# Fitting a minibinder to the loops of ThsB

The surface in question belongs to the TIR-like domain of ThsB, a protein of the bacterial Thoeris antiphage system. It is made mostly of loops, flanked by helices, and mixes tryptophans and aliphatic side chains with charged residues and exposed backbone. A helical minibinder of 93 residues covers it.

The target sequence: MSKEYNVFISHAWSYHSELEDLRRLIDARAYFKAEYSEVSRDKPINSISAPYIKTVLKKKILESNIIIGLAGMYASHSDWMEWELQTAFDNNIPIIGVVPRGALRISATVSSRAIEVVRWNTESIISAIRKNSI

The starting binder: DLSAALRLLSRLSAAELAEAFRRAFGAGPSVERIYAEFRRLVADWKRTLPPSEFGSRVLRFLREHGFGTRELGFFLLEAEKVEERERAERARR

Backbone model:
């Protein structure tokens, strides 16, 4: 029986196209179902107050069964992805890392907090989600 | 709310908006072309648009370049920080 998994994908902006590719790759897998716990890209900004964006993101992280960190070693320097991963880490939400397509290594921000790091491969990613989700 | 966000953006200079972009999105090969265009366009829009239209044009540019609501939220938070820093610096002068 397939389980539904609430997945939060924490990504460096420089990998936003890989975010869309990752979701398509997961969603195409037969006998696996994920829901993505995230702020919608297309949702109007007035639906989420700027002073409370962290509160909304923390709620979505805490609702997740698993976090995926998606950033290669040359990701741009941004504190926001680190904050997302640290929030998950501090609240015992499991983190796995996925090496972005074509990247040689994952960001240290991800690897230092992840239980497991897998390469860009459907079965590896799905297996890691099943194994590590709460 | 959107109105507060649009007023914030209208109060900032082009240089301050460029700084907010850097704080929110960093630097690197994937963003440099977008950053250069952002800087150019916001400087032009400050000269050519009424304040009532400026903020929405900034947000539209970001959405058109793949920045979703999460990224816009971070940008607005960094813009607020830049404004507060500038206000504090002026108070010390």
């Amino acid at each position: 029986m397939s389980k539904e998994y609430n997945v939060f994908i924490s990504h460096a902006w420089s990998y936003h196209s890989e975010l869309e590719d990752l979701r398509r790759l997961i969603d195409a897998r037969a006998y696996f179902k994920a829901e993505y716990s995230e702020v919608s890209r297309d949702k109007p900004i007035n639906s989420i107050s700027a002073p409370y964006i962290k509160t909304v993101l923390k709620k979505k992280i805490l609702e997740s069964n698993i976090i995926i960190g998606l950033a290669g070693m040359y990701a741009s320097h941004s504190d926001w992805m680190e904050w997302e991963l640290q929030t998950a880490f501090d609240n015992n939400i499991p983190i796995i890392g996925v090496v972005p397509r074509g990247a040689l290594r994952i960001s240290a921000t991800v690897s230092s907090r992840a239980i497991e790091v897998v390469r860009w491969n459907t079965e590896s990613i799905i297996s890691a989600i099943r194994k590590n989700s709460i | 709310d959107l109105s507060a966000a649009l007023r914030l953006l209208s109060r900032l200079s082009a240089a301050e908006l460029a700084e907010a972009f850097r704080r929110a999105f960093g630097a690197g090969p994937s963003v440099e072309r977008i950053y250069a265009e952002f800087r150019r366009l916001v400087a032009d829009w400050k000269r050519t648009l009424p304040p009532s239209e400026f903020g929405s044009r900034v947000l539209r540019f970001l959405r058109e370049h793949g920045f979703g609501t999460r990224e816009l939220g971070f940008f607005l938070l960094e813009a607020e920080k830049v404004e507060e820093r500038e206000r504090a610096e002026r108070a010390r002068r």

The binder's third helix lies against target W13, and the loop before it runs past target S76. Its fourth helix reaches target R41 and K43, while its fifth crosses target I45, I53, L57 and W80.

Every structure here, and every verdict on binding, is computed rather than measured. Each mutant is made from the best design so far, the incumbent.

## The fifth helix and its neighbours

Does R70E reduce the binder's affinity for the target? Yes, it is predicted to. Binder R70, in the fifth helix, hydrogen bonds to the backbone of target H11 and forms a salt bridge with target E84. Glutamate cannot donate that bond and would probably repel E84, although the mutant cannot be placed reliably on the target. The starting design stays.

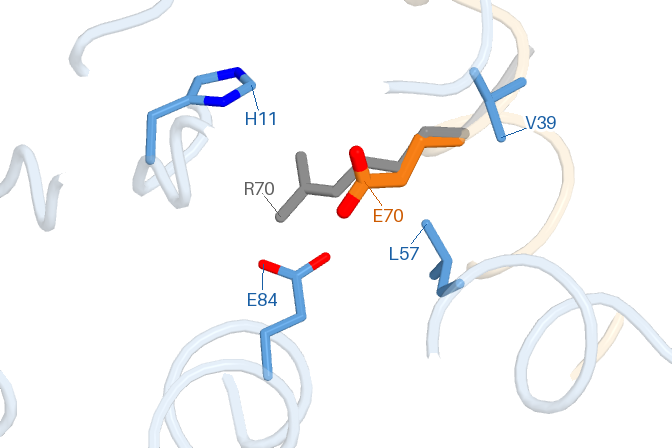
R70E laid onto the earlier pose, with the old side chain in gray, the new one in orange and target residues, including H11 and E84, in blue. The close-ups each come from a single predicted structure, whose polar contacts are dashed; the description keeps to bonds found in a majority of the models.

Are S30L, V31F, F67W and F74V tolerated together without loss of affinity? No, predicted affinity falls. In the incumbent, S30 grazes target W13 and S14, V31 and the loop residue F67 rest against W13, and F74 nestles among target I53, L57 and W80. No convincing complex emerges for the mutant. Three larger side chains may crowd W13 while valine underfills the other site, but the effects cannot be separated.

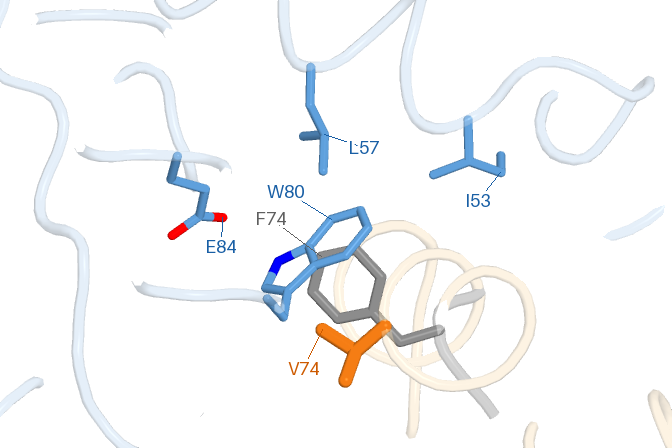
F74V beside target I53, L57 and W80.

How is binding affected by R23Q, F67Y, T69S and R70Q? Negatively, according to the prediction. Binder R23, in the second helix, has no lasting contact, but T69 sits against target V39, K43 and I45 and hydrogen bonds to the backbone of R41 and K43. Serine lacks its methyl group, glutamine cannot form the salt bridge to target E84, and tyrosine adds a hydroxyl near target W13. With the mutant's placement uncertain, any of these could be responsible.

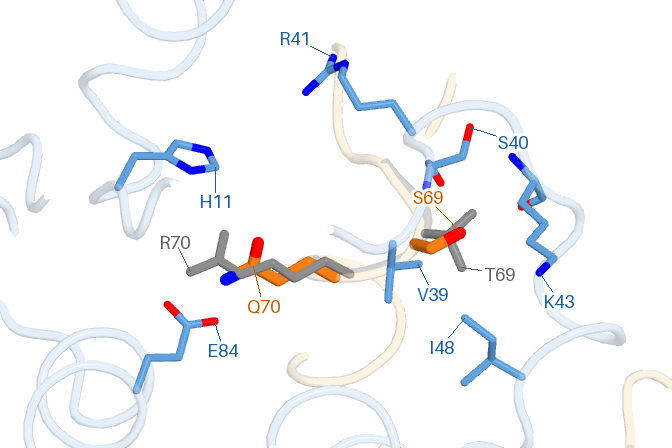
T69S and R70Q laid onto the earlier pose, near target H11, V39, R41, K43 and E84.

What happens to binding if E71I and K81Y are introduced? It is expected to decrease. Both lie in the fifth helix, where E71 leans on target W13 and K81 only brushes target W80. Greasier side chains might seem natural partners for tryptophans, yet the mutant finds no dependable position, and the old contacts do not explain why.

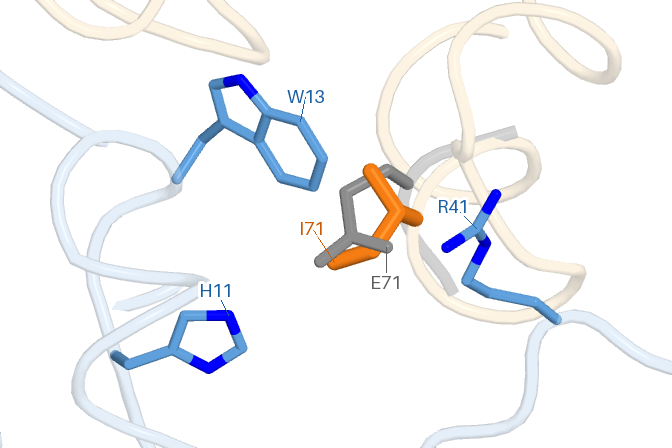
E71I with target H11, W13 and R41.

## Around target W13 and S14

Is the binder improved by G26E? It appears so: predicted binding rises. Glycine in this binder loop only skims target S76 and H77. Glutamate reaches target A12, W13 and S14, hydrogen bonding to the backbone of W13 and S14 and to the S14 side chain. A carboxylate is a good acceptor for backbone amides and hydroxyls, which probably explains the gain. Elsewhere, the backbone of binder G66 gains a bond to W13, while T69 loses contact with target I45. This mutant becomes the incumbent.

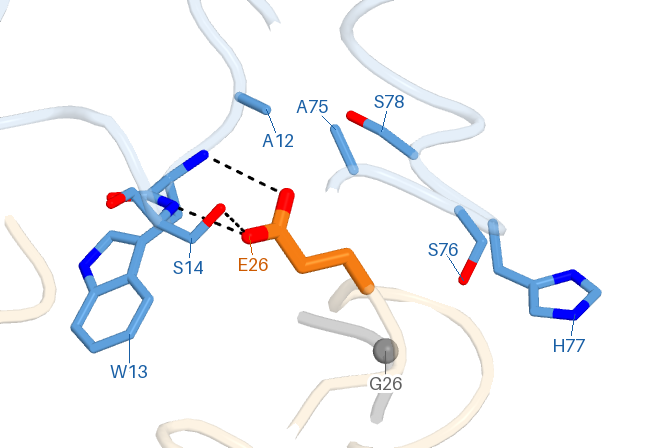
G26E among target A12, W13, S14, S76 and H77.

How do A27S and I34V alter the interaction? It is greatly enhanced in the model. Binder residue 27 already bonds through its backbone to target S76, and as serine it pairs backbone to backbone. In the third helix, the smaller V34 still touches target W13. Binder S30 and the H65 backbone now engage W13 too, while E71 leaves it. A subtle resettling around the tryptophan may be the benefit, but neither substitution can be credited alone. Both are carried forward.

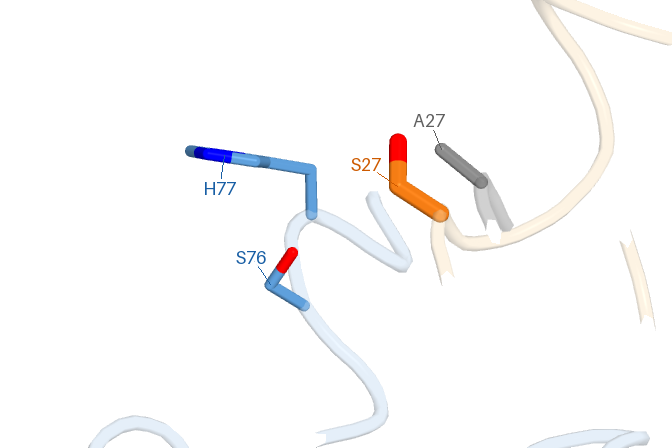
A27S next to target S76 and H77.

Do S30R and D44E reduce affinity? No, they raise the computed affinity. Both sit in the third helix. Where S30 touched target W13, arginine lies against target S14, hydrogen bonds to its backbone and forms a salt bridge with target E18. Binder residue 44 makes no consistent contact in either form, so the long, positive arginine is the likelier contributor, though it is not tested alone. The incumbent takes on both.

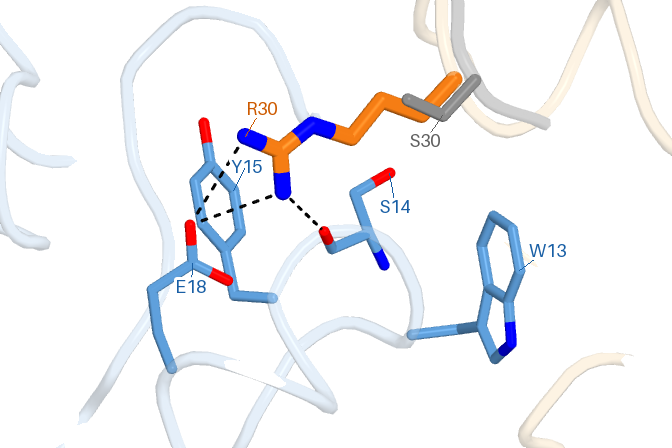
S30R with target W13, S14, Y15 and E18.

Can the binder tolerate E26A, E71D, E78G and E80T? No, a great deal of predicted affinity is lost. Alanine cannot make the side-chain hydrogen bonds of E26. In the incumbent's fifth helix, E71 now pairs with target R41, E78 bonds to target W80 and E80 touches target A50. All are disturbed at once, and glycine may also loosen the helix. The mutant yields no trustworthy complex to help divide the blame.

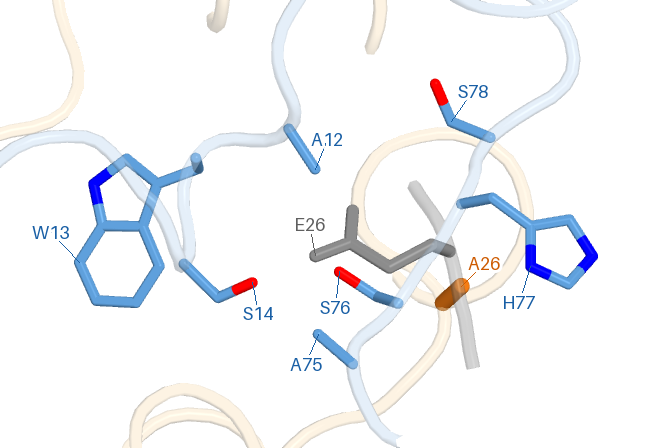
E26A near target A12, W13, S14 and S78.

How does V34S affect binding? Very negatively, in the prediction. Binder V34 presses on target W13, whereas serine keeps no stable contact. The hydrogen bonds from the binder's H65 backbone to W13 and from R70 to the side chain of target H11 also disappear. Since isoleucine and valine both reach the tryptophan, serine is probably too small and polar to support its ring.

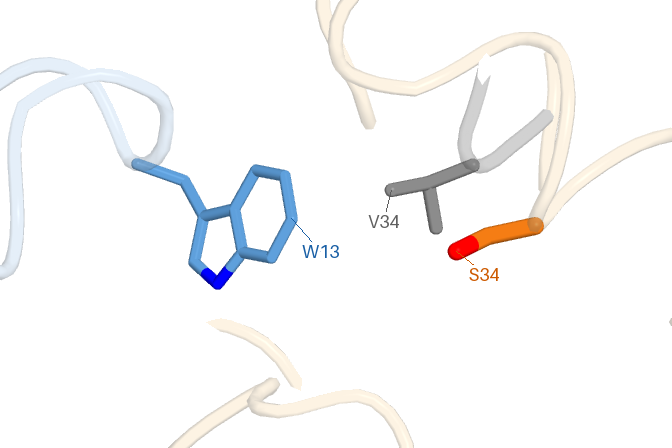
V34S beside target W13.

What happens to binding with E26K? Modelled binding drops sharply. Binder E26 accepts hydrogen bonds from target W13 and S14, and lysine offers a positively charged donor in its place. The mutant has no well-defined bound arrangement, but this lone substitution supports the idea that the target loop suits an acceptor.

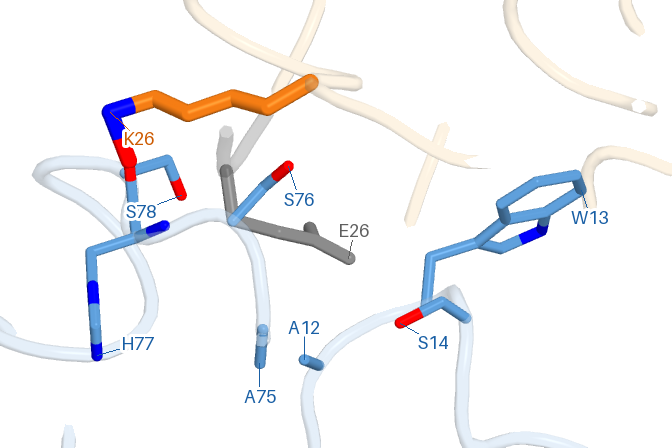
E26K with target A12, W13, S14 and A75.

## The face running from target V39 to E84

Is the binder improved by H65R, L72I, G73L and L77F? It appears so, with stronger binding predicted. Binder G73 hardly reaches the target, while leucine fills the space against target I48, A50 and I53. F77 keeps the leucine's contact with target W80 and trades A50 and K54 for P51 and I53. I72 still meets target I45, and R65, in the fourth helix, retains the backbone bond to target W13. Burying more hydrophobic surface is a plausible explanation, though no single substitution is isolated. All four join the incumbent.

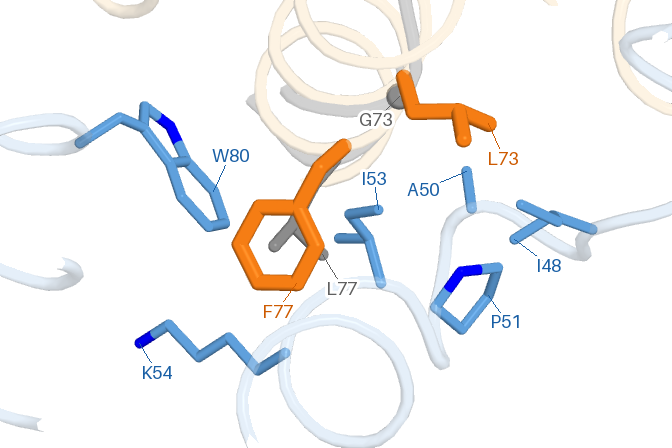
L77F and G73L among target I48, A50, P51, I53 and W80.

How do R70S and L73A change the interaction? The computed interaction is severely diminished. Serine gives up the arginine's bonds to target H11 and E84 and scarcely reaches target V39 and L57. Alanine keeps target I53 but loses I48 and A50, and binder T69 and F77 shed some packing too. Both new side chains seem too short for their sites.

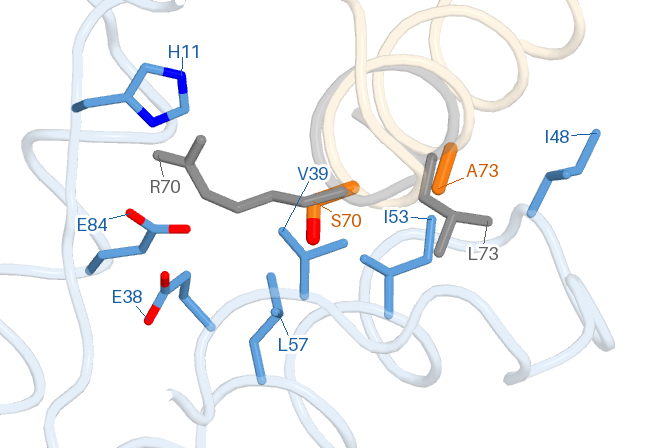
R70S and L73A with target H11, I48, I53 and E84.

Do T69V and F77L reduce affinity? Yes, the prediction is that they do. Valine has nearly the shape of threonine and still touches target V39 and I45, but the hydrogen bonds to the backbone of target R41 and K43 vanish. Leucine at binder position 77 keeps target I53 and W80 while shifting from P51 to S49 and A50. The missing hydroxyl is a reasonable suspect, although losing the aromatic ring may also matter.

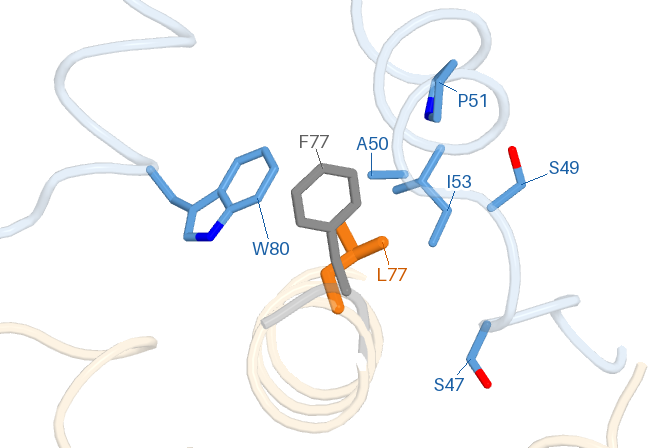
F77L near target S49, A50, P51, I53 and W80.

Are E71Q and L76N tolerated without loss of affinity? No, modelled affinity declines. Neutral glutamine forfeits the salt bridge to target R41, instead bonding to target H11 and resting on W13. Binder R70 meanwhile loses its own bonds to H11 and shifts toward target F8, I9 and L57. Binder residue 76 stays at the fringe of the interface. The new hydrogen bond may simply be worth less than those it displaces.

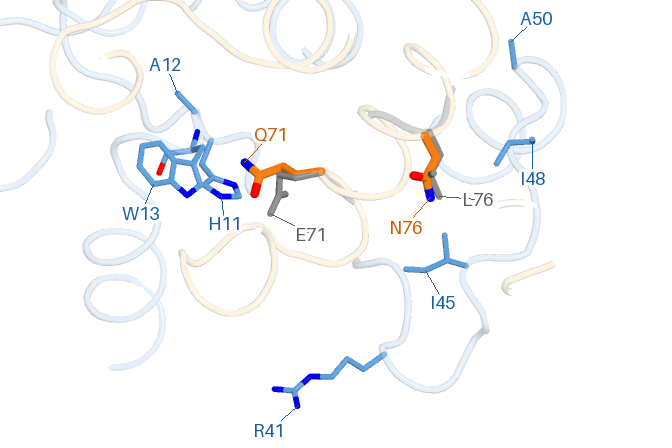
E71Q and L76N with target H11, W13, R41 and I45.

## The binder's loops and helix ends

How is binding affected by E26G and T69L? Negatively, and by a wide predicted margin. Glycine surrenders the hydrogen bonds to target W13 and S14, and the binder loop rearranges, with F25 replacing S27 as the backbone partner of target S76. Leucine still packs among target V39, K43 and I45 but, like valine, makes none of the threonine's hydrogen bonds. Losing polar anchors at both sites probably accounts for the large drop.

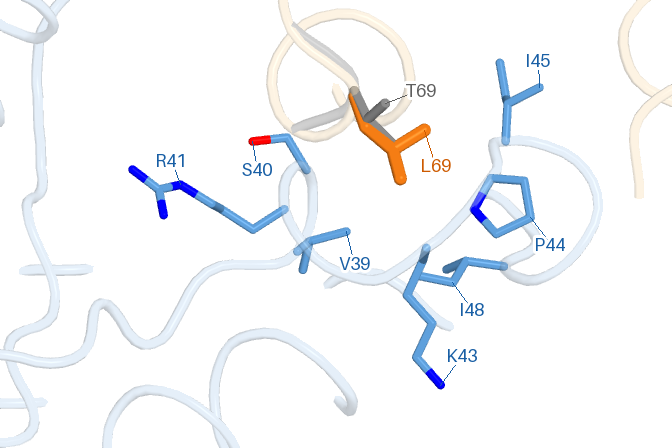
T69L among target V39, S40, R41, K43 and I45.

What happens to binding when P29M is introduced? It is predicted to fall steeply. Binder P29 only grazes target Y74 and methionine makes no persistent contact, so the contacts do not explain the result. Proline often suits the first turn of a helix, and here it may help shape the start of the third helix and the loop carrying E26.

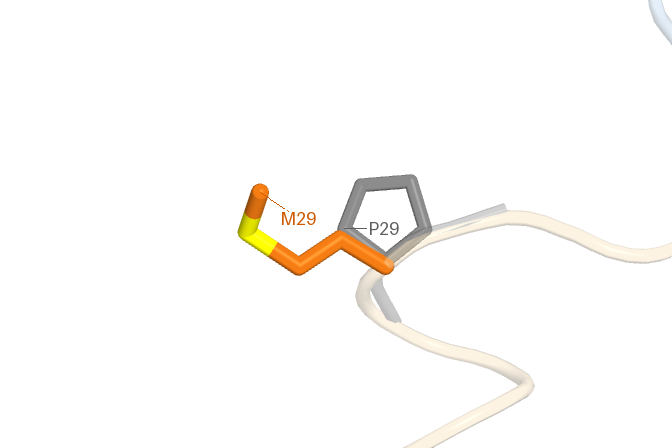
P29M with the old binder laid onto the new pose and no target residue close enough to draw.

## The interface as a whole

The best design is the incumbent carrying G26E, A27S, S30R, I34V, D44E, H65R, L72I, G73L and L77F. It is predicted to bind far better than the starting design, and its interface is modelled with confidence.

Its sequence: DLSAALRLLSRLSAAELAEAFRRAFESGPRVERVYAEFRRLVAEWKRTLPPSEFGSRVLRFLRERGFGTREILFFLFEAEKVEERERAERARR

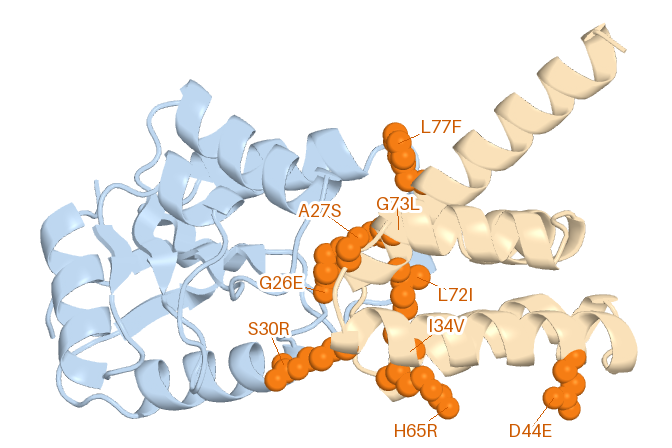
The final complex, with the target in pale blue, the binder in pale orange and the side chains that differ from the start as orange spheres.

Around target W13, the predictions favor hydrophobic cover from binder V31, V34 and F67, bordered by well-matched polar groups. The clearest is glutamate at binder position 26, accepting hydrogen bonds from target W13 and S14. Arginine at 30 appears to suit target E18, and proline at 29 is worth keeping despite its minimal contact.

Along the fifth helix, they favor arginine at 70 for target H11 and E84. Combined substitutions also point, less firmly, to threonine at 69 for the backbone of target R41 and K43, glutamate at 71 for the charge of R41, and large hydrophobic residues at 73, 74 and 77 over target I53, W80 and their neighbours.

The predictions argue against reversing the charge at binder position 26 or 70 and against putting a small polar residue at 34. They also suggest avoiding smaller side chains on the hydrophobic face, or purely greasy ones where the target's backbone offers a hydrogen bond.